# Designing a nanobody against human sialoadhesin

How does a binder grip a surface where leucine, valine and proline side chains sit among charged residues and exposed backbone? It must cover the oily groups without stranding polar ones away from water. That is the problem at this site, formed by strands and loops of an Ig-like C2-type domain of human sialoadhesin. All structures and binding effects here are computed, and none has been checked by experiment.

Target sequence: PKLSALLDMGQGHMALFICTVDSRPLALLALFHGEHLLATSLGPQVPSHGRFQAKAEANSLKLEVRELGLGDSGSYRCEATNVLGSSNTSLFFQVR

Starting nanobody: EVQLVESGGRLVRTGGSLRLSCAASGLVSDIYLASWFRQAPGKEREVVADILSVTGTTWHADFVKGRFTISRDNAKNTVYLQMNSLKPEDTAVYYCARLGLEGNRFKGHWGQGTQVTVSS

Structure prediction before any mutation:
């Protein structure tokens, strides 16, 4: 999977994490911060009315994180899983 | 634990139709993604079709496009493969595979397979 972070500092100190995979059969995606599951292809796994908004399609997961703080820095990992197996990728994201 | 049972495979003539079923048993709240695979003797297992249960979004391999249709019945926890205009090249063991969430990990499950034989 590919994992990218897009930082929008002009509006609410927001980050957009985008995980995509080119998988056949189709894959479901999970996005972690450290060991904490934040979102899957089924939606956010933390309170949805908080800082997290998720949008998912087959082979794609986008997570918007608003109101960024220093605690949002760290390693983010996207795990892609299909019926044949799984793979992952990570990036380090730093709030400035 | 999720258990998958395929059914419906049999001998049919070229040009015929067949509907395969994949029923899931066990306590499963949702089946999020399901796939049909096939494996002919001496060949690698290949994906035939996928469906995302939540959205109903489907994908079909080019070699079956227009002939096979994957579908689901979430109330029966069952996924189907409608196979039309069958050709001898479609002869294979057809497998159902499903992906569910267990804890914070997605896990795959496979059925035992059902034999489809298409005669000339």
């Amino acid at each position: 999977p590919k994992l990218s972070a897009l930082l929008d500092m002009g509006q609410g100190h927001m980050a957009l994490f985008i995980c995509t995979v080119d998988s056949r059969p189709l894959a479901l995606l999970a996005l972690f911060h450290g060991e904490h599951l934040l979102a899957t292809s089924l939606g956010p796994q933390v309170p949805s009315h908080g800082r997290f908004q998720a949008k998912a399609e087959a082979n794609s997961l986008k997570l918007e994180v608003r109101e960024l703080g220093l605690g949002d820095s760290g390693s983010y990992r996207c795990e892609a899983t299909n019926v044949l197996g799984s793979s992952n990728t990570s990036l380090f994201f730093q709030v400035r | 634990e999720v258990q998958l049972v395929e059914s419906g495979g049999r001998l049919v003539r070229t040009g015929g139709s067949l509907r395969l079923s994949c029923a899931a048993s066990g306590l499963v709240s949702d089946i999020y993604l399901a796939s049909w695979f096939r494996q002919a003797p001496g060949k690698e297992r290949e994906v035939v079709a996928d469906i995302l249960s939540v959205t109903g979004t489907t994908w079909h391999a080019d070699f079956v496009k227009g002939r096979f249709t994957i579908s689901r019945d979430n109330a029966k926890n069952t996924v189907y493969l409608q196979m039309n205009s069958l050709k001898p090249e479609d002869t294979a063991v057809y497998y159902c595979a499903r992906l569910g969430l267990e804890g914070n990990r997605f896990k795959g499950h496979w059925g035992q397979g059902t034999q489809v034989t298409v005669s000339s």

Numbering runs sequentially along each chain, not by an antibody scheme. Each candidate edits the current lead, initially the starting nanobody.

1. In the binder's CDR3, A97 touches target V83, and F106 lies against target L28, T40, L42 and T81. What does A97→W/F106→N do? It is predicted to destabilize the complex severely, and no reliable pose emerges. Crowding at 97 or loss of the ring at 106 could be responsible.

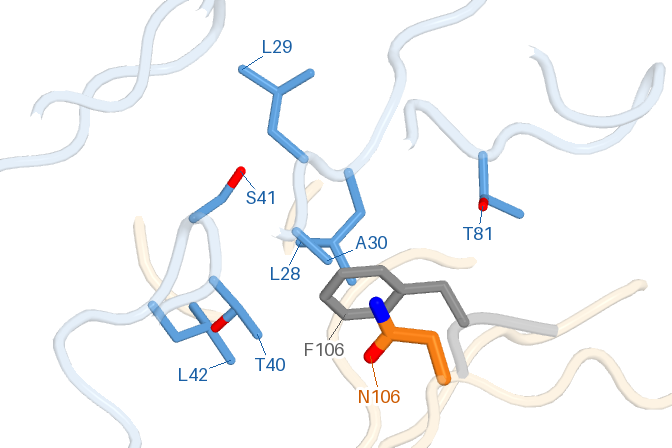
F106→N near target L28, T40, L42 and T81, with the old side chain gray, the new one orange and target residues blue. In every panel, a dashed line is a polar contact in that particular model; the text follows the consensus of the predictions, so the two can differ.

2. Binder V54 in CDR2 grazes target L42, while R105 in CDR3 forms a salt bridge with target E79. How does V54→A/R105→T fare? The pair is predicted to be harmless, but is not kept. Neither new residue holds a steady contact, suggesting that the salt bridge adds little.

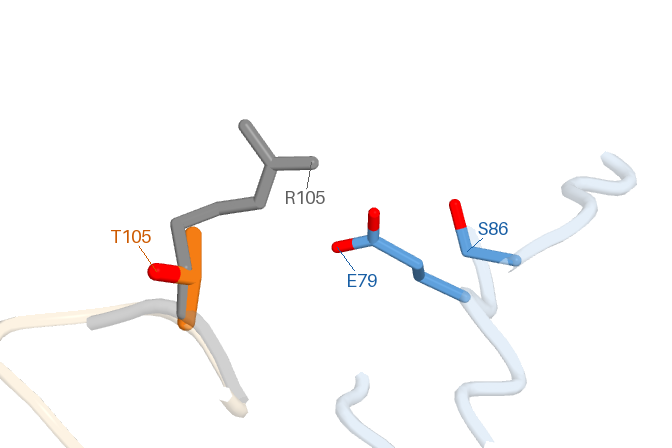
R105→T near target E79 and S86.

3. Binder L99 in CDR3 sits against target L28, T81, N82 and V83. What follows from L99→W? Predicted affinity is far lower, and the nanobody cannot be placed with confidence. The rigid indole is probably too large for the space leucine occupies.

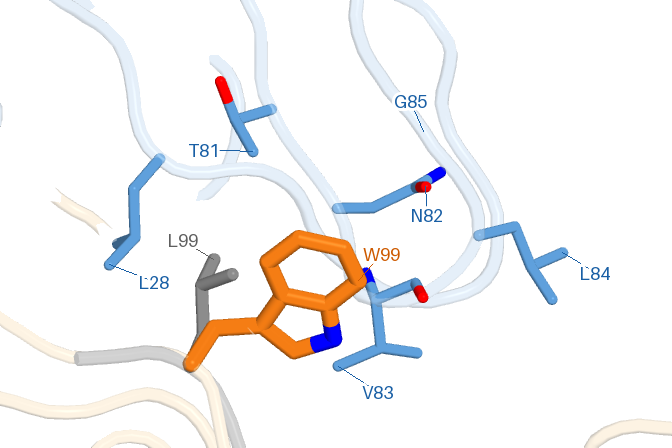
L99→W laid onto the earlier pose, near target L28, T81, N82 and V83.

4. Binder D50 in CDR2 touches target P25 and L26 and hydrogen-bonds to the L26 backbone, while binder R105 pairs with target E79. What about D50→V/R105→S? This candidate is expected to be a weaker binder, with an uncertain pose. Valine's side chain cannot make that hydrogen bond, and replacing R105 was tolerated earlier, so suspicion falls on position 50.

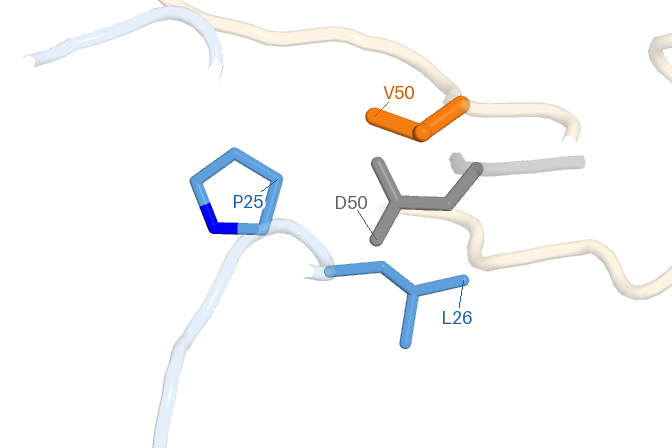
D50→V near target P25 and L26.

5. Binder F106 rests on target L28, T40, L42 and T81. How does F106→M, which keeps the position hydrophobic, compare? It is predicted to impair binding and leaves the pose unresolved. A flexible chain may cover this patch less well than a broad, flat ring.

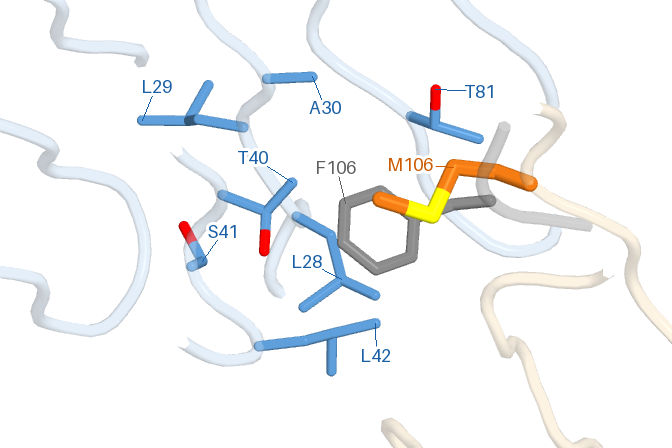
F106→M near target L28, T40, L42 and T81.

6. Binder L52 in CDR2 contacts target A58. What happens with the polar edit L52→N? Predicted affinity is about the same, and the current lead stays. Asparagine only brushes target L26, so leucine's contact seems to be worth little.

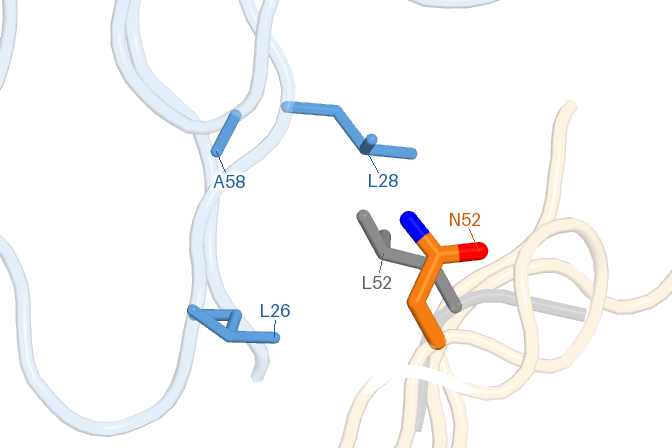
L52→N near target L26, L28 and A58.

7. Binder L33 in CDR1 meets target L26 and L28, and binder D50 bonds to the target backbone nearby. What does L33→N/D50→L bring? It is predicted to be very harmful, with no dependable pose. Both edits plausibly mismatch their surroundings, putting an amide against leucines and a hydrocarbon against polar backbone.

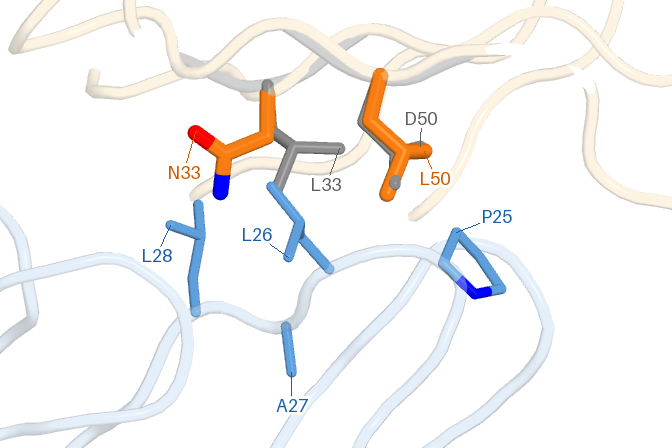
L33→N/D50→L laid onto the earlier pose, near target P25, L26 and L28.

8. Binder S35 in CDR1 lightly touches target P25, while binder D50 engages target P25 and L26. How does the complex respond to S35→R/D50→G? The edits are predicted to destabilize it greatly, and no clear arrangement is found. Arginine may crowd the target loop, and glycine removes the hydrogen-bonding side chain, but their effects cannot be separated.

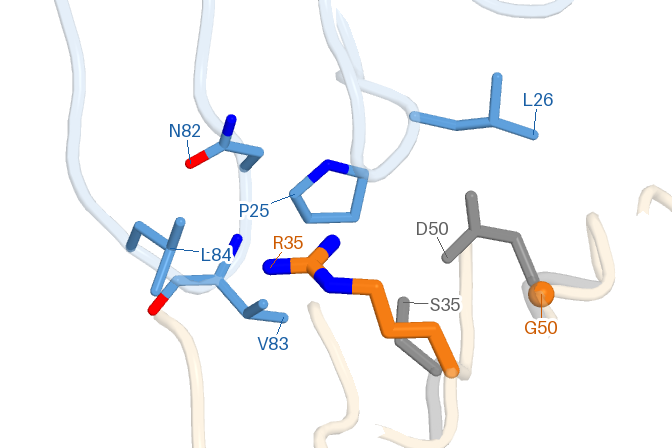
S35→R/D50→G laid onto the earlier pose, near target P25, L26, V83 and L84.

9. Binder L33 touches target L26 and L28, and binder L52 touches target A58. What comes of L33→V/L52→Y? The pair is predicted to improve binding, and this candidate becomes the current lead. V33 keeps both leucine contacts, Y52 spreads across target L28, E57 and A58, and binder L101 now reaches target L42. The ring's wider coverage is a likely contributor, though the smaller valine may also help.

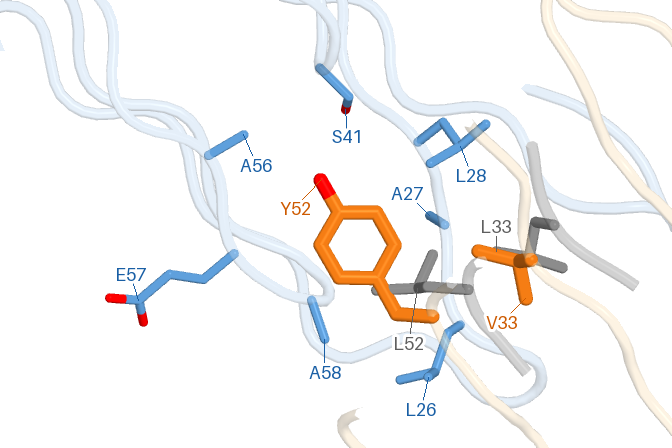
L33→V/L52→Y near target L26, L28, E57 and A58.

10. In the current lead, binder L99 contacts target L28, T81 and N82. How does L99→W behave alongside V33 and Y52? The candidate is expected to be a much weaker binder and has no trustworthy pose. The same result in two backgrounds suggests a local limit on size.

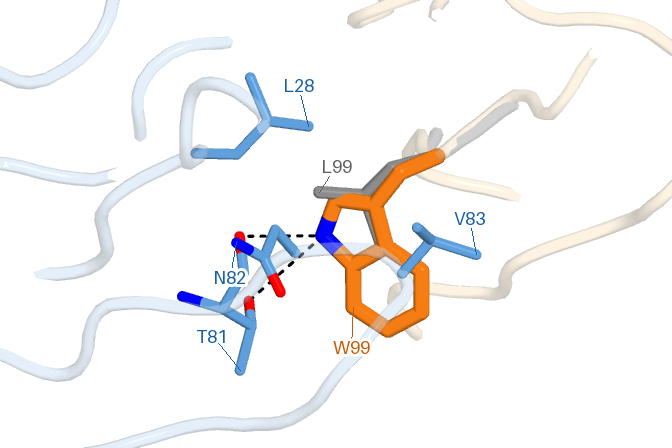
L99→W near target L28, T81, N82 and V83.

11. Binder Y52 covers target L28, E57 and A58. What is the effect of Y52→N? Predicted affinity is lower. N52 makes no lasting contact, binder D50 loses its packing against target P25 and L26, and binder L101 leaves target L42. Asparagine roughly matched leucine earlier, so tyrosine appears to offer something both lack, perhaps including support for neighboring contacts.

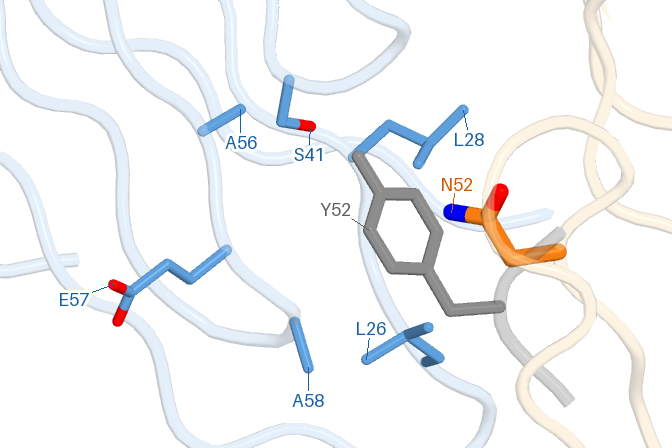
Y52→N near target L28, E57 and A58.

12. Binder A97 presents a methyl group to target V83. What does the larger hydrophobe in A97→I do? It is predicted to be harmful. I97 still touches V83, and binder Y52 gains a hydrogen bond to the target S41 backbone, but the binder's framework W110 loses its contact with V83. The extra bulk may push that neighbor aside.

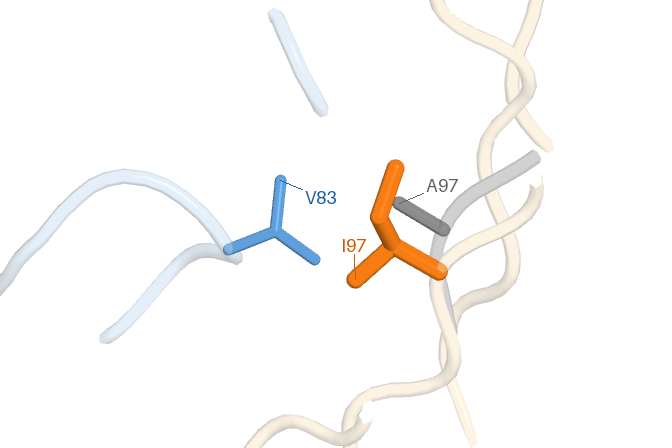
A97→I near target V83.

13. Binder R98 in CDR3 has only marginal contact with target V83. Does R98→K change anything? It is predicted to be harmless and is not carried forward. Lysine is just as peripheral, which probably explains the indifference.

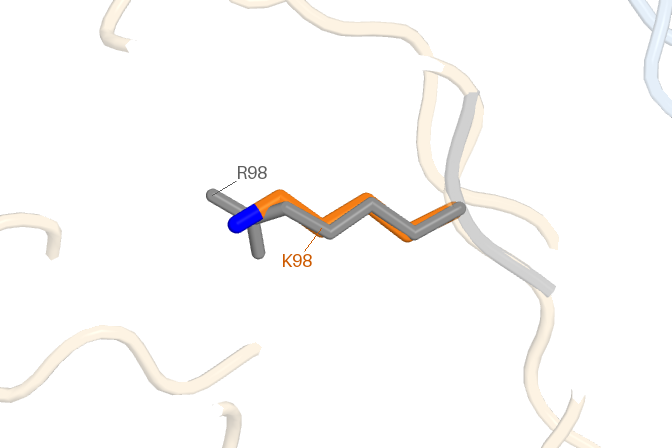
R98→K, with no target residue close enough to be drawn.

14. Binder Y52 lays its ring against target L28, E57 and A58. How does the branched side chain of Y52→I serve? The edit is predicted to impair binding. I52 contacts target L26 instead, and binder V33 loses that residue, although binder F106 gains target L42. Hydrophobicity alone apparently cannot replace tyrosine's reach and shape.

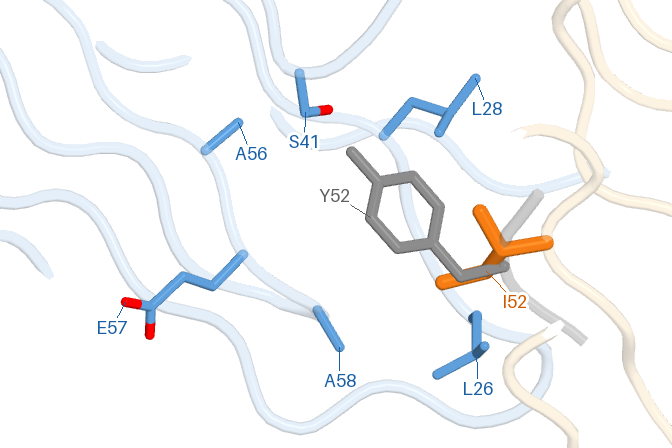
Y52→I near target L26, L28, E57 and A58.

15. Binder D50 sits against target P25 and L26, bonded to the L26 backbone. What does D50→L do by itself? Predicted affinity is far lower, with no convincing pose. Leucine is similar in size to aspartate, so the likely cost is covering a polar backbone group while taking away its partner.

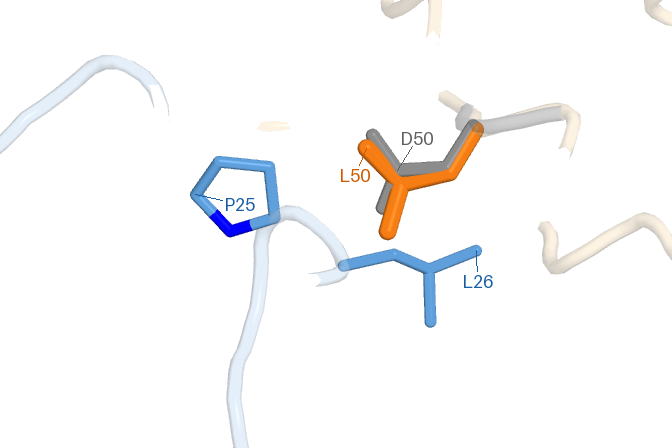
D50→L laid onto the earlier pose, near target P25 and L26.

16. Binder I31 in CDR1 leans on target L42. What happens when I31→K puts a charge there? The edit is predicted to stabilize the complex and joins the current lead. K31 still touches L42, binder F106 replaces binder L101 against that residue, and binder Y52 gains a hydrogen bond to the target S41 backbone. Lysine's carbon chain may preserve the packing while its charged tip stays in water, though the contacts do not settle why it helps.

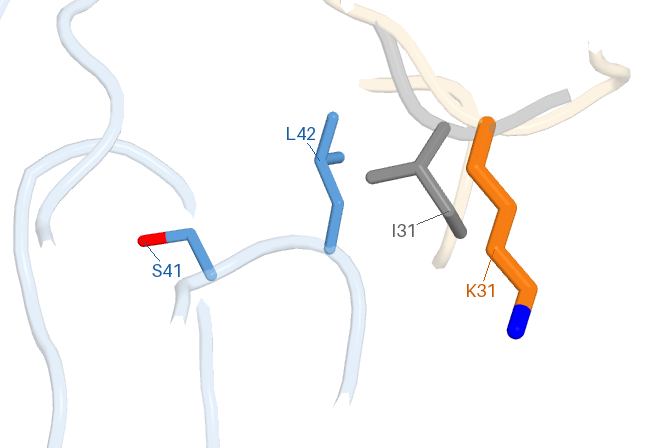
I31→K near target S41 and L42.

17. Binder R98 skims target V83. What if R98→I removes its charge? Predicted affinity is essentially unchanged, so arginine stays. Isoleucine scarcely reaches V83 either, suggesting that this position contributes little to the interface.

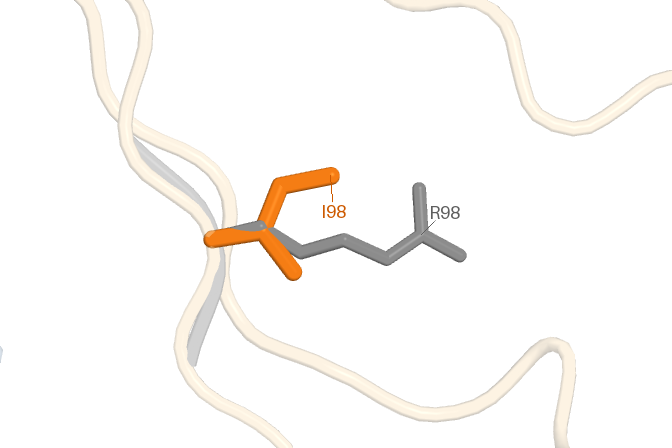
R98→I, with no target residue close enough to be drawn.

18. Binder D50 and Y52 hydrogen-bond to the backbone of target L26 and S41, respectively, besides making packing contacts. Where does D50→F/Y52→T lead? It is predicted to impair binding severely, and the modeled pose is unreliable. Phenylalanine cannot supply aspartate's hydrogen bond, and threonine lacks tyrosine's reach, so both may contribute.

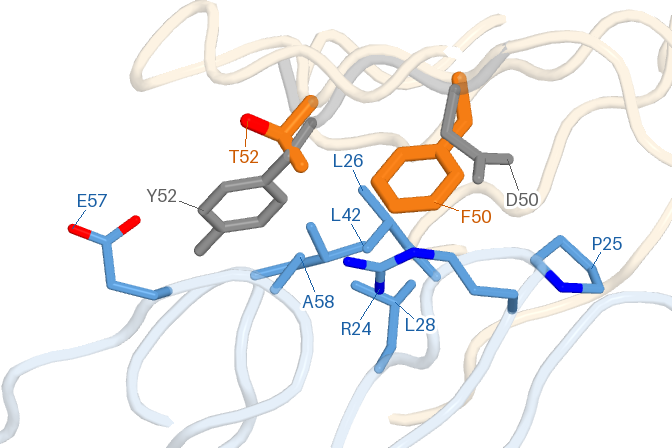
D50→F/Y52→T laid onto the earlier pose, near target P25, L26, L28, E57 and A58.

The best design overall is candidate 16, which carries I31→K/L33→V/L52→Y. It is expected to be a much stronger binder than the starting nanobody, and its interface is modeled with moderate confidence.

Final sequence: EVQLVESGGRLVRTGGSLRLSCAASGLVSDKYVASWFRQAPGKEREVVADIYSVTGTTWHADFVKGRFTISRDNAKNTVYLQMNSLKPEDTAVYYCARLGLEGNRFKGHWGQGTQVTVSS

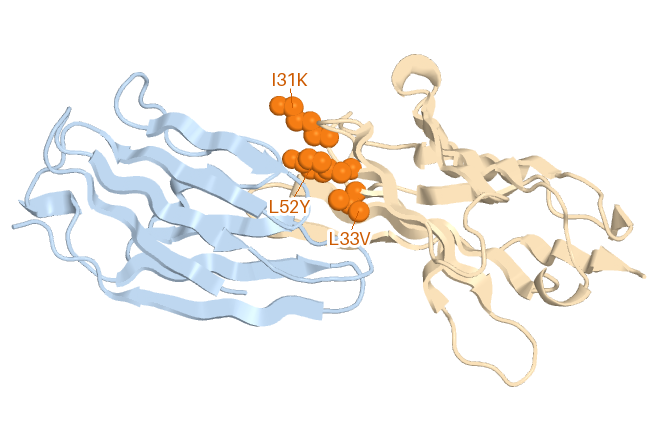
The whole final complex, with the target pale blue, the binder pale orange and the side chains that differ from the start as orange spheres.

For this target, the predictions favor closely fitted hydrophobic contacts around a polar anchor. That anchor is binder D50, bonded to the target L26 backbone. They also favor aromatic rings at binder positions 52 and 106: tyrosine spanning target L28, E57 and A58 while reaching the S41 backbone, and phenylalanine covering target L28 to A30, T40, L42 and T81. Near target V83, the binder does best with a small A97 and a medium-sized L99.

In CDR1, the preferred design places K31 against target L42 and V33 against target L26 and L28. Binder F37, V47, W59 and W110 complete the interface around target R24, P25, V83 and L84, although no edit tests them.

Binder positions 54, 98 and 105 appear tolerant of the edits tried. The changes to avoid, by these predictions, are removing the aspartate at 50, adding bulk at 97 or 99, and giving up the ring at 52 or 106.